Scientist: The target is a YslB-like protein from Oenococcus: MKKDAFKNLSEIENNQTAFSLALLRDGILNDILSDDANDILYYAGKEVARQFYTKTLNGIQEFFNAAGWGTIEISSQKEDKETWLLSGEVVKIRHLATEDPAFFLEAGFLAQEIQQQTHRSTECSYQTDDKTRVIFTVYID

The starting nanobody, numbered sequentially rather than by an antibody scheme, is: QVQLVESGGGLVQAGGSLRLSCAASGFDIKYDNMYWYRQAPGKEREWVAAIAPGSGTTEYADSVKGRFTISRDNAKNTVYLQMNSLKPEDTAVYYCYVIDETSYWGQGTQVTVSA

The predicted pose of the binder on its target:
Amino acid sequence: MKKDAFKNLSEIENNQTAFSLALLRDGILNDILSDDANDILYYAGKEVARQFYTKTLNGIQEFFNAAGWGTIEISSQKEDKETWLLSGEVVKIRHLATEDPAFFLEAGFLAQEIQQQTHRSTECSYQTDDKTRVIFTVYID
Amino acid sequence: QVQLVESGGGLVQAGGSLRLSCAASGFDIKYDNMYWYRQAPGKEREWVAAIAPGSGTTEYADSVKGRFTISRDNAKNTVYLQMNSLKPEDTAVYYCYVIDETSYWGQGTQVTVSA
């Protein structure tokens, strides 16, 4: 977590949810879980999807908005591969908290939601486009 | 390899119209959201319009709603931006854009709207 992250995050008016998320995920959990953080968060994302089955692609968008994870949209939908784009203010705020915020929770959630909808083995990876957007690739076997 | 090639830009008087084209190759646009962005001198690149896969839903930036229309012809693998009622503020380089695993940008086409 960046040395000035607390000051930067605490100065963000009316974004207490995003501050709480960044403090927990990008600060505390990342430090405590160390090398295991990425795998644990990916698995946790799958568990969230098991508890909150959205049933539809639009339902995935609604969940992201409700959970405060940002605005997500599908940008490419092929039979064996999908591309999803995450954006919004919370993505920018998480980059204020740390140099390279991790999106494994979201990736695991997407993988499990799409697996539940398609009934096909599914995994998800991501890459950051810049500090404002995340590109998820969902692989459907 | 994925390529996007824009065309149709030029000089036009305020109130006029232009139609931009984006010819895509190396992928099939029918599966993808397709986007238009623009960049005015001294400003950051900004989103203008989007069209969902297939013949899907269109979305527009507030500054162009009602004046610009995005469309696609999947058989020609081409995306269009019809620009009507052009204003000097629309002067920019216009870029075609797609995200399919990674970002791909066209080289851009200049649109200049004179008073």
């Amino acid at each position: 977590m960046k040395k000035d992250a607390f000051k930067n995050l605490s100065e963000i008016e009316n974004n207490q949810t995003a501050f709480s998320l960044a403090l927990l995920r990008d600060g505390i959990l990342n430090d405590i879980l160390s090398d295991d953080a990425n795998d644990i968060l990916y698995y946790a994302g799958k568990e969230v999807a098991r508890q909150f089955y959205t049933k539809t692609l639009n339902g995935i968008q609604e969940f992201f908005n409700a959970a405060g994870w940002g605005t997500i949209e599908i940008s490419s939908q092929k039979e064996d591969k999908e591309t999803w784009l995450l954006s919004g203010e919370v993505v920018k705020i998480r980059h204020l908290a740390t140099e390279d915020p991790a999106f494994f929770l979201e990736a695991g959630f997407l993988a499990q939601e799409i697996q539940q909808q398609t009934h096909r083995s599914t995994e998800c990876s991501y890459q950051t486009d810049d500090k404002t957007r995340v590109i998820f690739t969902v692989y459907i076997d | 390899q994925v390529q996007l090639v824009e065309s149709g830009g030029g000089l036009v008087q305020a109130g006029g119209s232009l139609r931009l084209s984006c010819a895509a190759s190396g992928f099939d646009i029918k599966y993808d959201n397709m986007y238009w962005y623009r960049q005015a001198p001294g400003k950051e690149r900004e989103w203008v319009a989007a069209i969902a896969p297939g013949s899907g839903t269109t979305e527009y930036a507030d500054s162009v709603k009602g004046r610009f229309t995005i469309s696609r012809d999947n058989a020609k693998n081409t995306v269009y931006l019809q620009m009507n009622s052009l204003k000097p503020e629309d002067t920019a380089v216009y870029y075609c854009y797609v995200i399919d695993e990674t970002s791909y940008w066209g080289q851009g086409t200049q649109v200049t709207v004179s008073a």

Where does it sit?

Colleague: Its CDR1 and CDR3 loops lie against target strands, along Glu73 to Lys78 and neighbours including Lys81, Leu85, Arg133 and Ile135. Nothing here is measured; all structures and binding effects are model predictions.

Scientist: How would you categorise the binder mutations Asp32 to Asn and Asp100 to Tyr?

Colleague: Strongly affinity-reducing, by prediction. Asp32 in CDR1 hydrogen-bonds to target Ser76, and Asp100 in CDR3 forms a salt bridge with Lys78. Both negative charges go, which may explain why no reliable pose emerges.

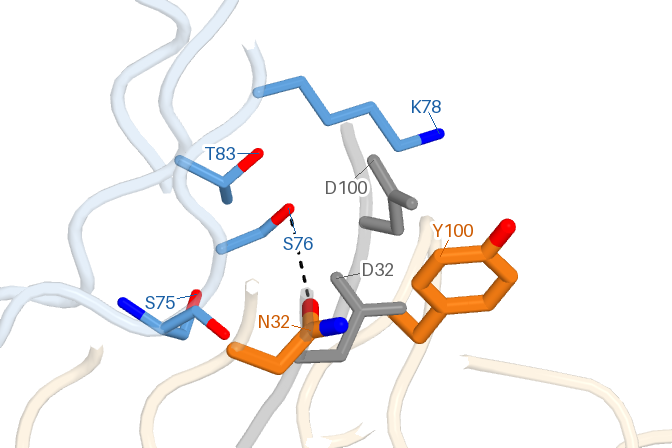
Asp32 to Asn and Asp100 to Tyr near Ser76 and Lys78, with old side chains gray, new ones orange and target residues blue. Throughout, dashed lines are the polar contacts of just the one model drawn; the description keeps to bonds found in a majority of the models.

Scientist: Is Lys30 to Arg with Asp32 to His likely to harm binding?

Colleague: Yes, it is predicted to. Lys30 in CDR1 has no stable contact, so I suspect the change facing target Ser76, but the mutant's placement is too uncertain to tell.

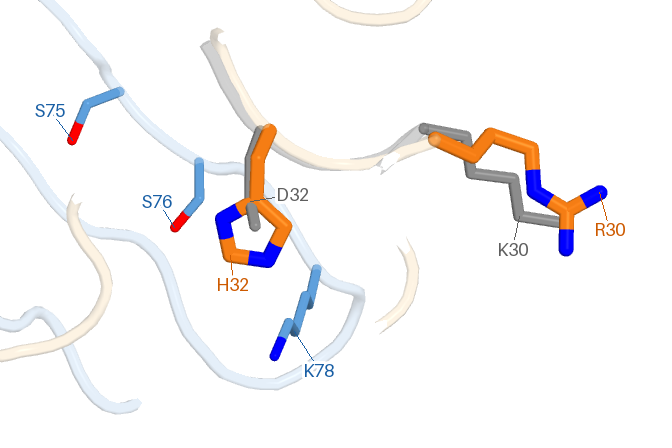
Lys30 to Arg and Asp32 to His near target Ser76 and Lys78.

Scientist: I need something at least as good as the incumbent, the best so far. Does Asn33 to Val with Tyr35 to Ala qualify?

Colleague: No, it is predicted to fall far short, with no dependable pose. In CDR1, Asn33 hydrogen-bonds to the target backbone at Ile74 and Ser75, and Tyr35 to Glu73. Neither replacement side chain can hydrogen-bond.

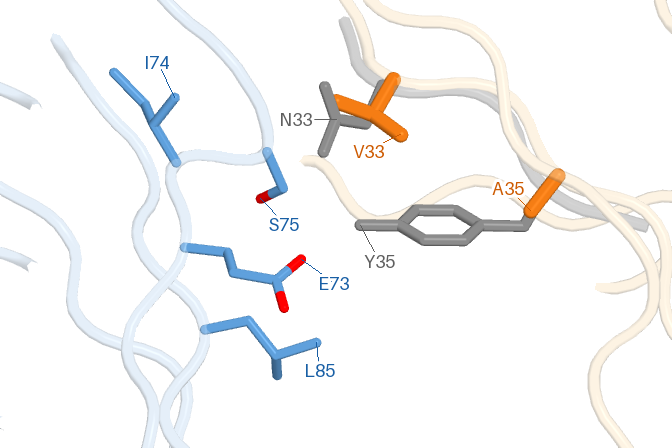
Asn33 to Val and Tyr35 to Ala near target Glu73, Ile74 and Ser75.

Scientist: Where do Tyr35 to Ser and Ile99 to Ser fall?

Colleague: Sharply affinity-reducing in the model, which cannot place the mutant. Serine is probably too short to reach target Glu73, and too small and polar to replace CDR3's Ile99 against hydrophobic Leu85 and Ile135.

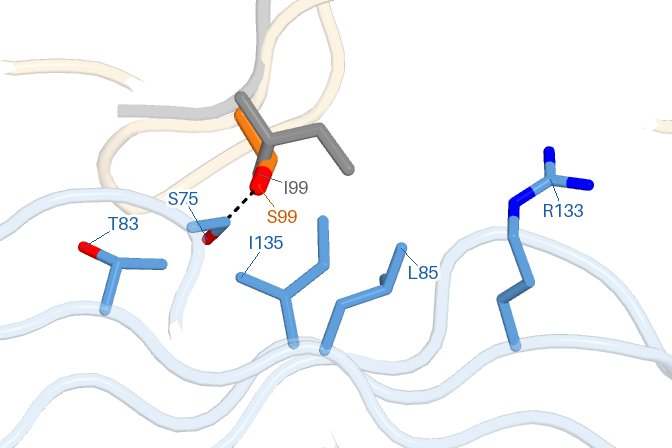
Ile99 to Ser near target Leu85 and Ile135.

Scientist: Would Asp32 to Gly with Asn33 to Gly hurt?

Colleague: Yes, badly, the prediction says, and no clear pose remains. The side-chain bonds to target Ser76 and Ile74 become impossible, and consecutive glycines may loosen the loop.

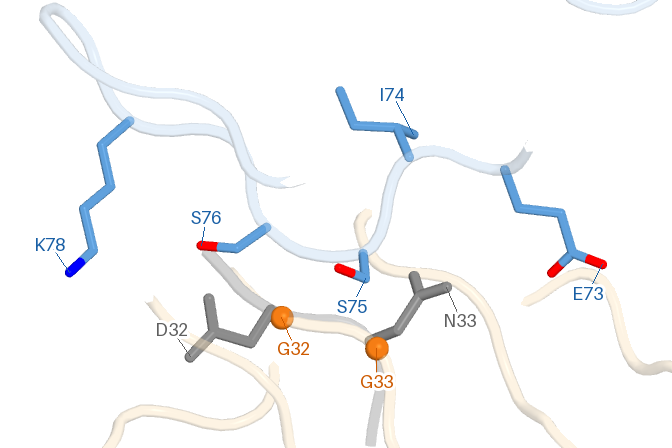
Asp32 to Gly and Asn33 to Gly beside target Ile74 to Ser76.

Scientist: Do Tyr31 to Ala, Asn33 to Met and Tyr97 to Phe together clear the bar?

Colleague: No, predicted binding falls short and the pose is uncertain. The mutant loses CDR1's ring against target Gln77 and Lys78, the amide bonding to Ile74, and CDR3's hydroxyl facing Arg133. Any could matter.

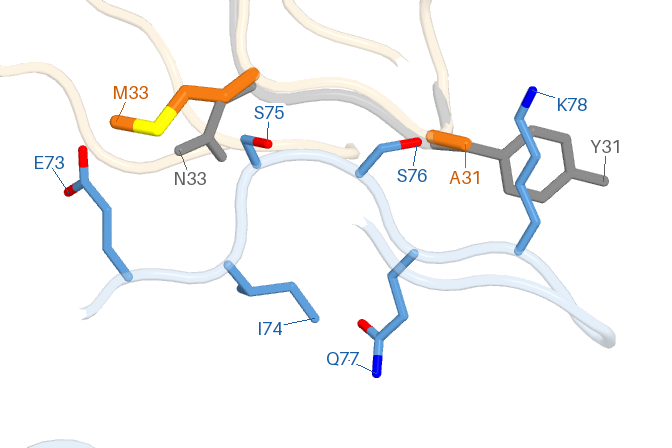
Tyr31 to Ala and Asn33 to Met along target Ile74 to Lys78.

Scientist: Categorise Asn33 to His with Thr102 to Gly.

Colleague: Heavily affinity-reducing, as computed, without a trustworthy pose. Histidine can still hydrogen-bond, and Thr102 only grazes target Gln127, so contacts explain little. Glycine might unsettle CDR3.

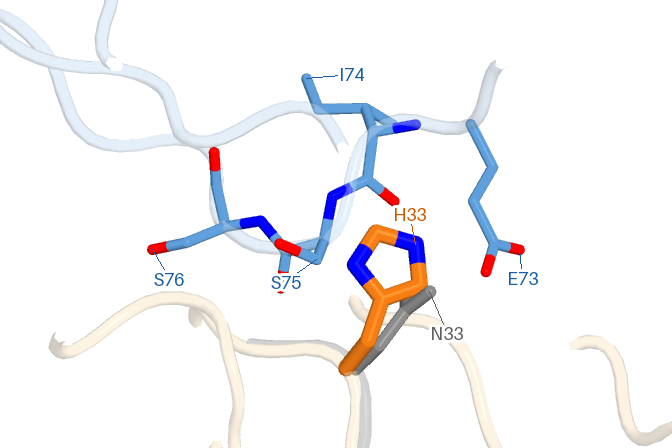
Asn33 to His, overlaid on the earlier pose, near target Ile74 and Ser75.

Scientist: Is Ala52 to Lys with Gly54 to Gln harmful?

Colleague: No, it is predicted to help, and becomes the incumbent. Neither CDR2 position had a lasting contact. Now Gln54 hydrogen-bonds to target Gln77, plausibly extending the interface, while Lys52 has no steady partner.

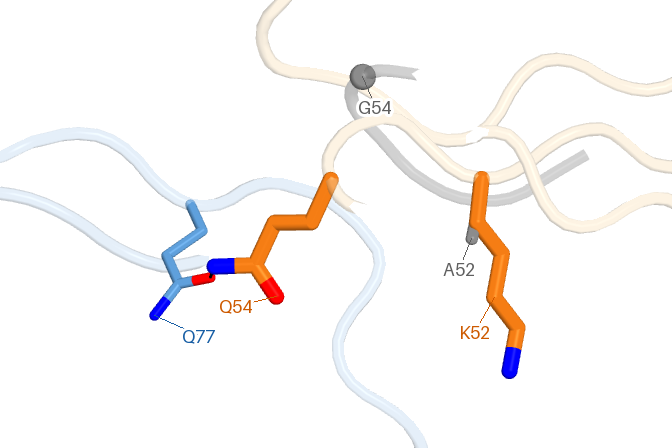
Ala52 to Lys and Gly54 to Gln, with target Gln77.

Scientist: Does Asp100 to Tyr with Ser103 to His keep up with that?

Colleague: No, it is expected to fall far behind and has no settled pose. In CDR3, Ser103 was hydrogen-bonding to target Asp129, and Asp100 pairing with Lys78. Both mutants carrying Tyr100 fare badly, suggesting that acid matters.

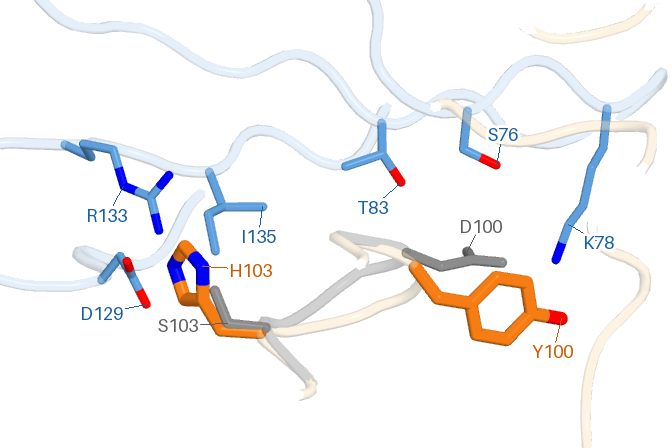
Asp100 to Tyr and Ser103 to His, overlaid on the earlier pose, near target Lys78 and Asp129.

Scientist: What category for Tyr31 to Trp, Tyr35 to Phe and Tyr97 to Asp?

Colleague: Predicted affinity drops steeply, and placement is unreliable. Tryptophan may crowd target Lys78, phenylalanine cannot hydrogen-bond to Glu73, and aspartate, though complementary in charge, may not reach Arg133.

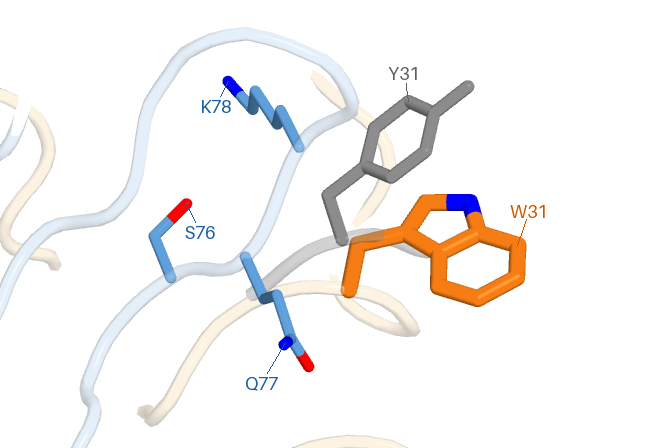
Tyr31 to Trp near target Gln77 and Lys78.

Scientist: Is Tyr31 to Phe with Asn33 to His likely to do damage?

Colleague: Yes, by prediction. Both residues keep their contacts, including backbone pairing with target Gln77 and Ser75. However, the binder's Tyr35 loses its bond to Glu73, possibly an indirect cost of the larger histidine.

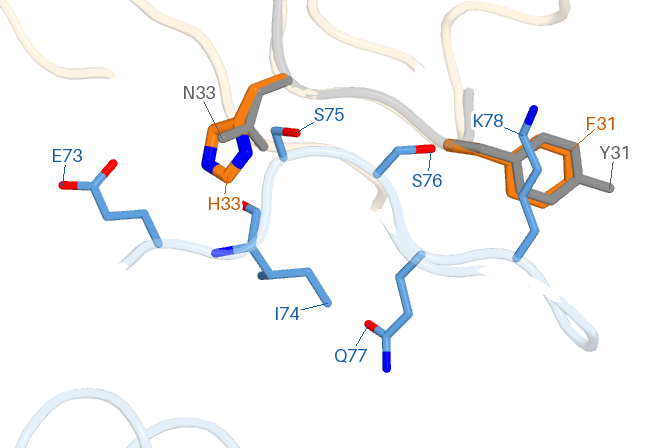
Tyr31 to Phe and Asn33 to His along target Ile74 to Lys78.

Scientist: Do Asp32 to Tyr, Pro53 to Phe and Thr102 to Glu meet the incumbent's standard?

Colleague: Yes, the mutant surpasses it in the model and takes over. Tyr32 lies against target Ser76 and hydrogen-bonds to Lys78. Phe53 covers Ile74 through Gln77, where proline had no steady contact, while Glu102 stays peripheral. Binder Lys52 and Asn33 now engage Glu73, and Asp100 switches from Lys78 to Lys81. The added aromatic packing may outweigh lost backbone bonds from Ile99 to Ser75 and Glu101 to Thr83.

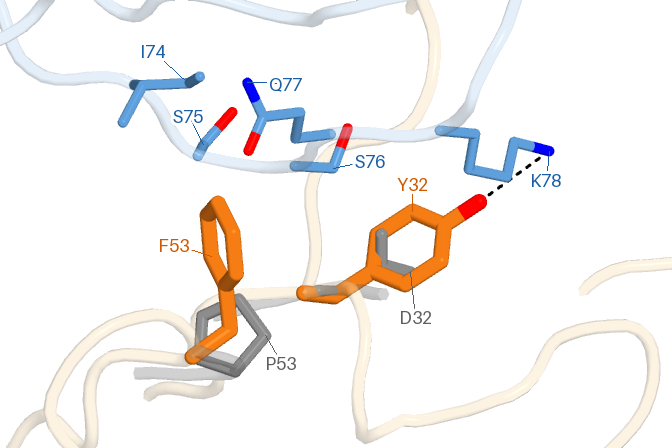
Asp32 to Tyr and Pro53 to Phe along target Ile74 to Lys78.

Scientist: Categorise Tyr32 to Asp, Lys52 to Ser and Phe53 to Ala.

Colleague: Affinity-reducing, as modelled. The rings' packing and the salt bridge to target Glu73 vanish, while Asp32's bond to Ser76 and the older CDR3 contacts return. Glu102 remains, so the previous gain probably owes more to the rings and salt bridge.

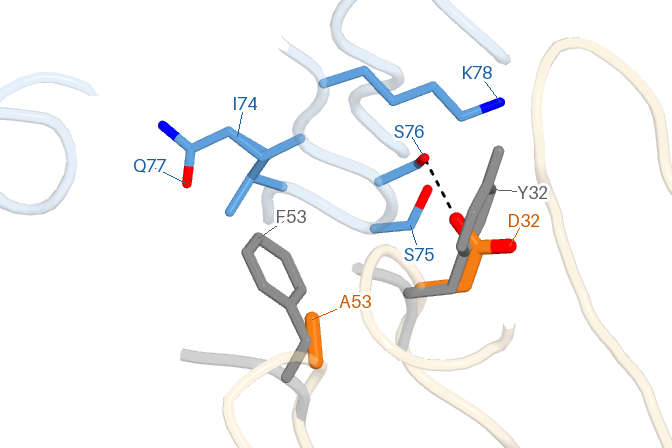
Tyr32 to Asp and Phe53 to Ala along target Ile74 to Lys78.

Scientist: Would Asp100 to Glu with Glu101 to Leu be harmful?

Colleague: Yes, severely, by prediction, leaving no credible pose. Both original acids pair with target Lys81, and Glu101 also rests against Thr137. Leucine removes a charge, while the longer Glu100 may fit differently.

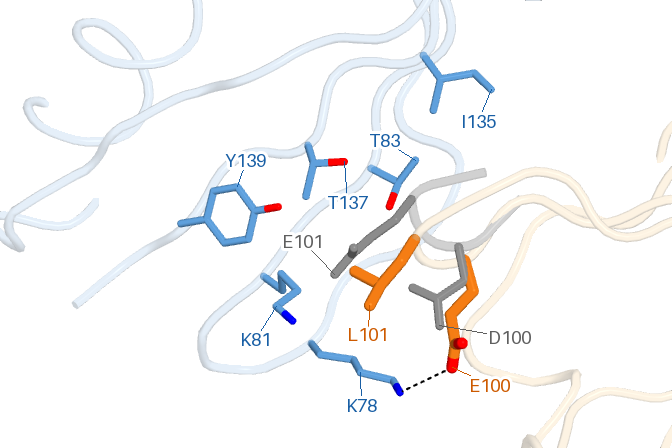
Asp100 to Glu and Glu101 to Leu near target Lys81 and Thr137.

Scientist: Is Phe53 to Trp with Ile99 to Leu at least as good as the incumbent?

Colleague: No, it is computed to be far worse, with no convincing pose. Phe53 lies along the target strand, and Ile99 against Thr83, Leu85 and Ile135. Both replacements are hydrophobic too, so shape may be the problem at either site.

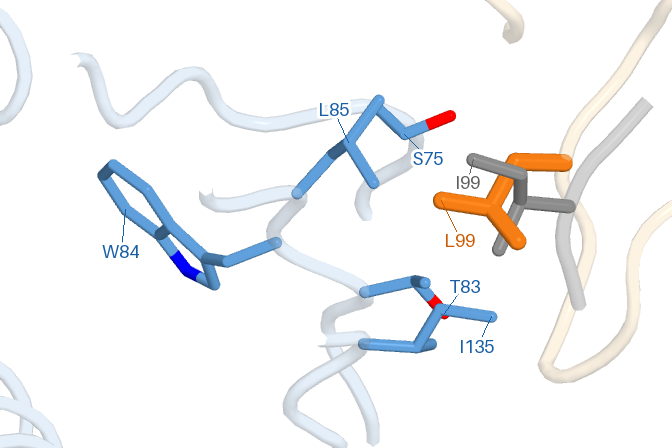
Ile99 to Leu near target Thr83, Leu85 and Ile135.

Scientist: And the category for Tyr32 to His with Gln54 to Asn?

Colleague: Predicted affinity-neutral, so the incumbent stays. His32 still packs against target Ser76 without bonding to Lys78, suggesting the ring matters more than that bond. Gln54 by now only brushes the target, as does Asn54.

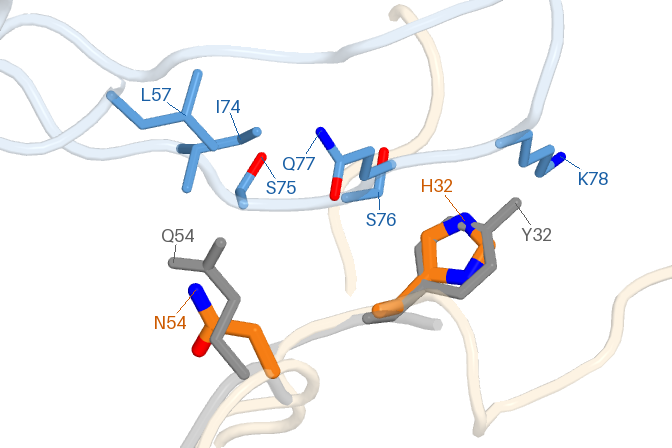
Tyr32 to His and Gln54 to Asn near target Ile74, Ser76 and Lys78.

Scientist: Is Asn33 to Asp with Ser55 to Gly likely to hurt?

Colleague: No, it is predicted to be beneficial and becomes the incumbent. Asp33 keeps its backbone pairing and packing with target Ser75 but loses the bonds to Glu73 and Ile74. Position 55 in CDR2 has no stable contact either way. Binder Glu101 gains a hydrogen bond to Tyr139, but the contacts don't clearly explain the improvement.

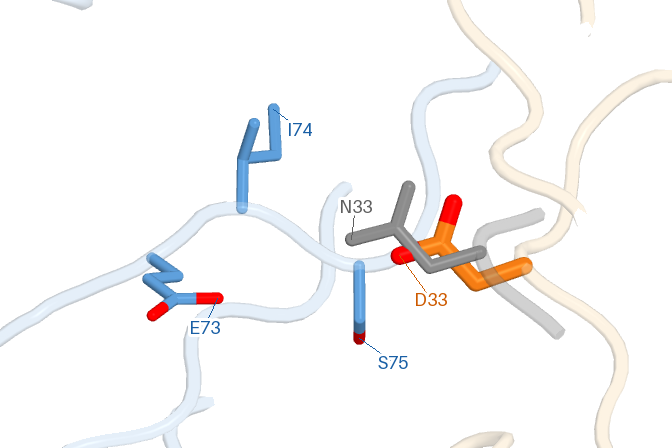
Asn33 to Asp near target Glu73, Ile74 and Ser75.

Scientist: Which design is best overall?

Colleague: That last mutant, predicted to bind far better than the start, with a confident interface. It carries forward Tyr32, Asp33, Lys52, Phe53, Gln54, Gly55 and Glu102: QVQLVESGGGLVQAGGSLRLSCAASGFDIKYYDMYWYRQAPGKEREWVAAIKFQGGTTEYADSVKGRFTISRDNAKNTVYLQMNSLKPEDTAVYYCYVIDEESYWGQGTQVTVSA

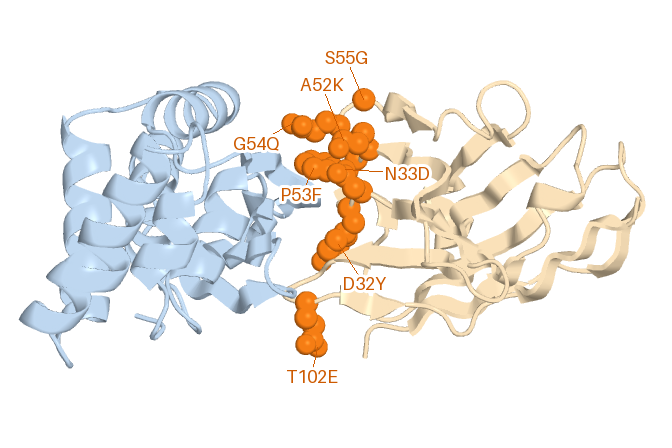
The final complex, target pale blue and binder pale orange, with side chains differing from the start as orange spheres.

Scientist: So what does this target want?

Colleague: The predictions favor backbone pairing from binder positions 31 and 33 to target Gln77 and Ser75, with rings at 31, 32 and 53 covering that strand. They favor Lys52 opposite Glu73, acids at 100 and 101 opposite Lys81, Ile99 against Leu85 and Ile135, and hydroxyl-bearing Tyr97 and Ser103 near Arg133.

They disfavor removing those CDR3 acids, replacing Tyr35 or Ile99, putting tryptophan at 31 or 53, and using glycines at 32 and 33. Since mutations always come in groups here, each single-position preference remains an inference.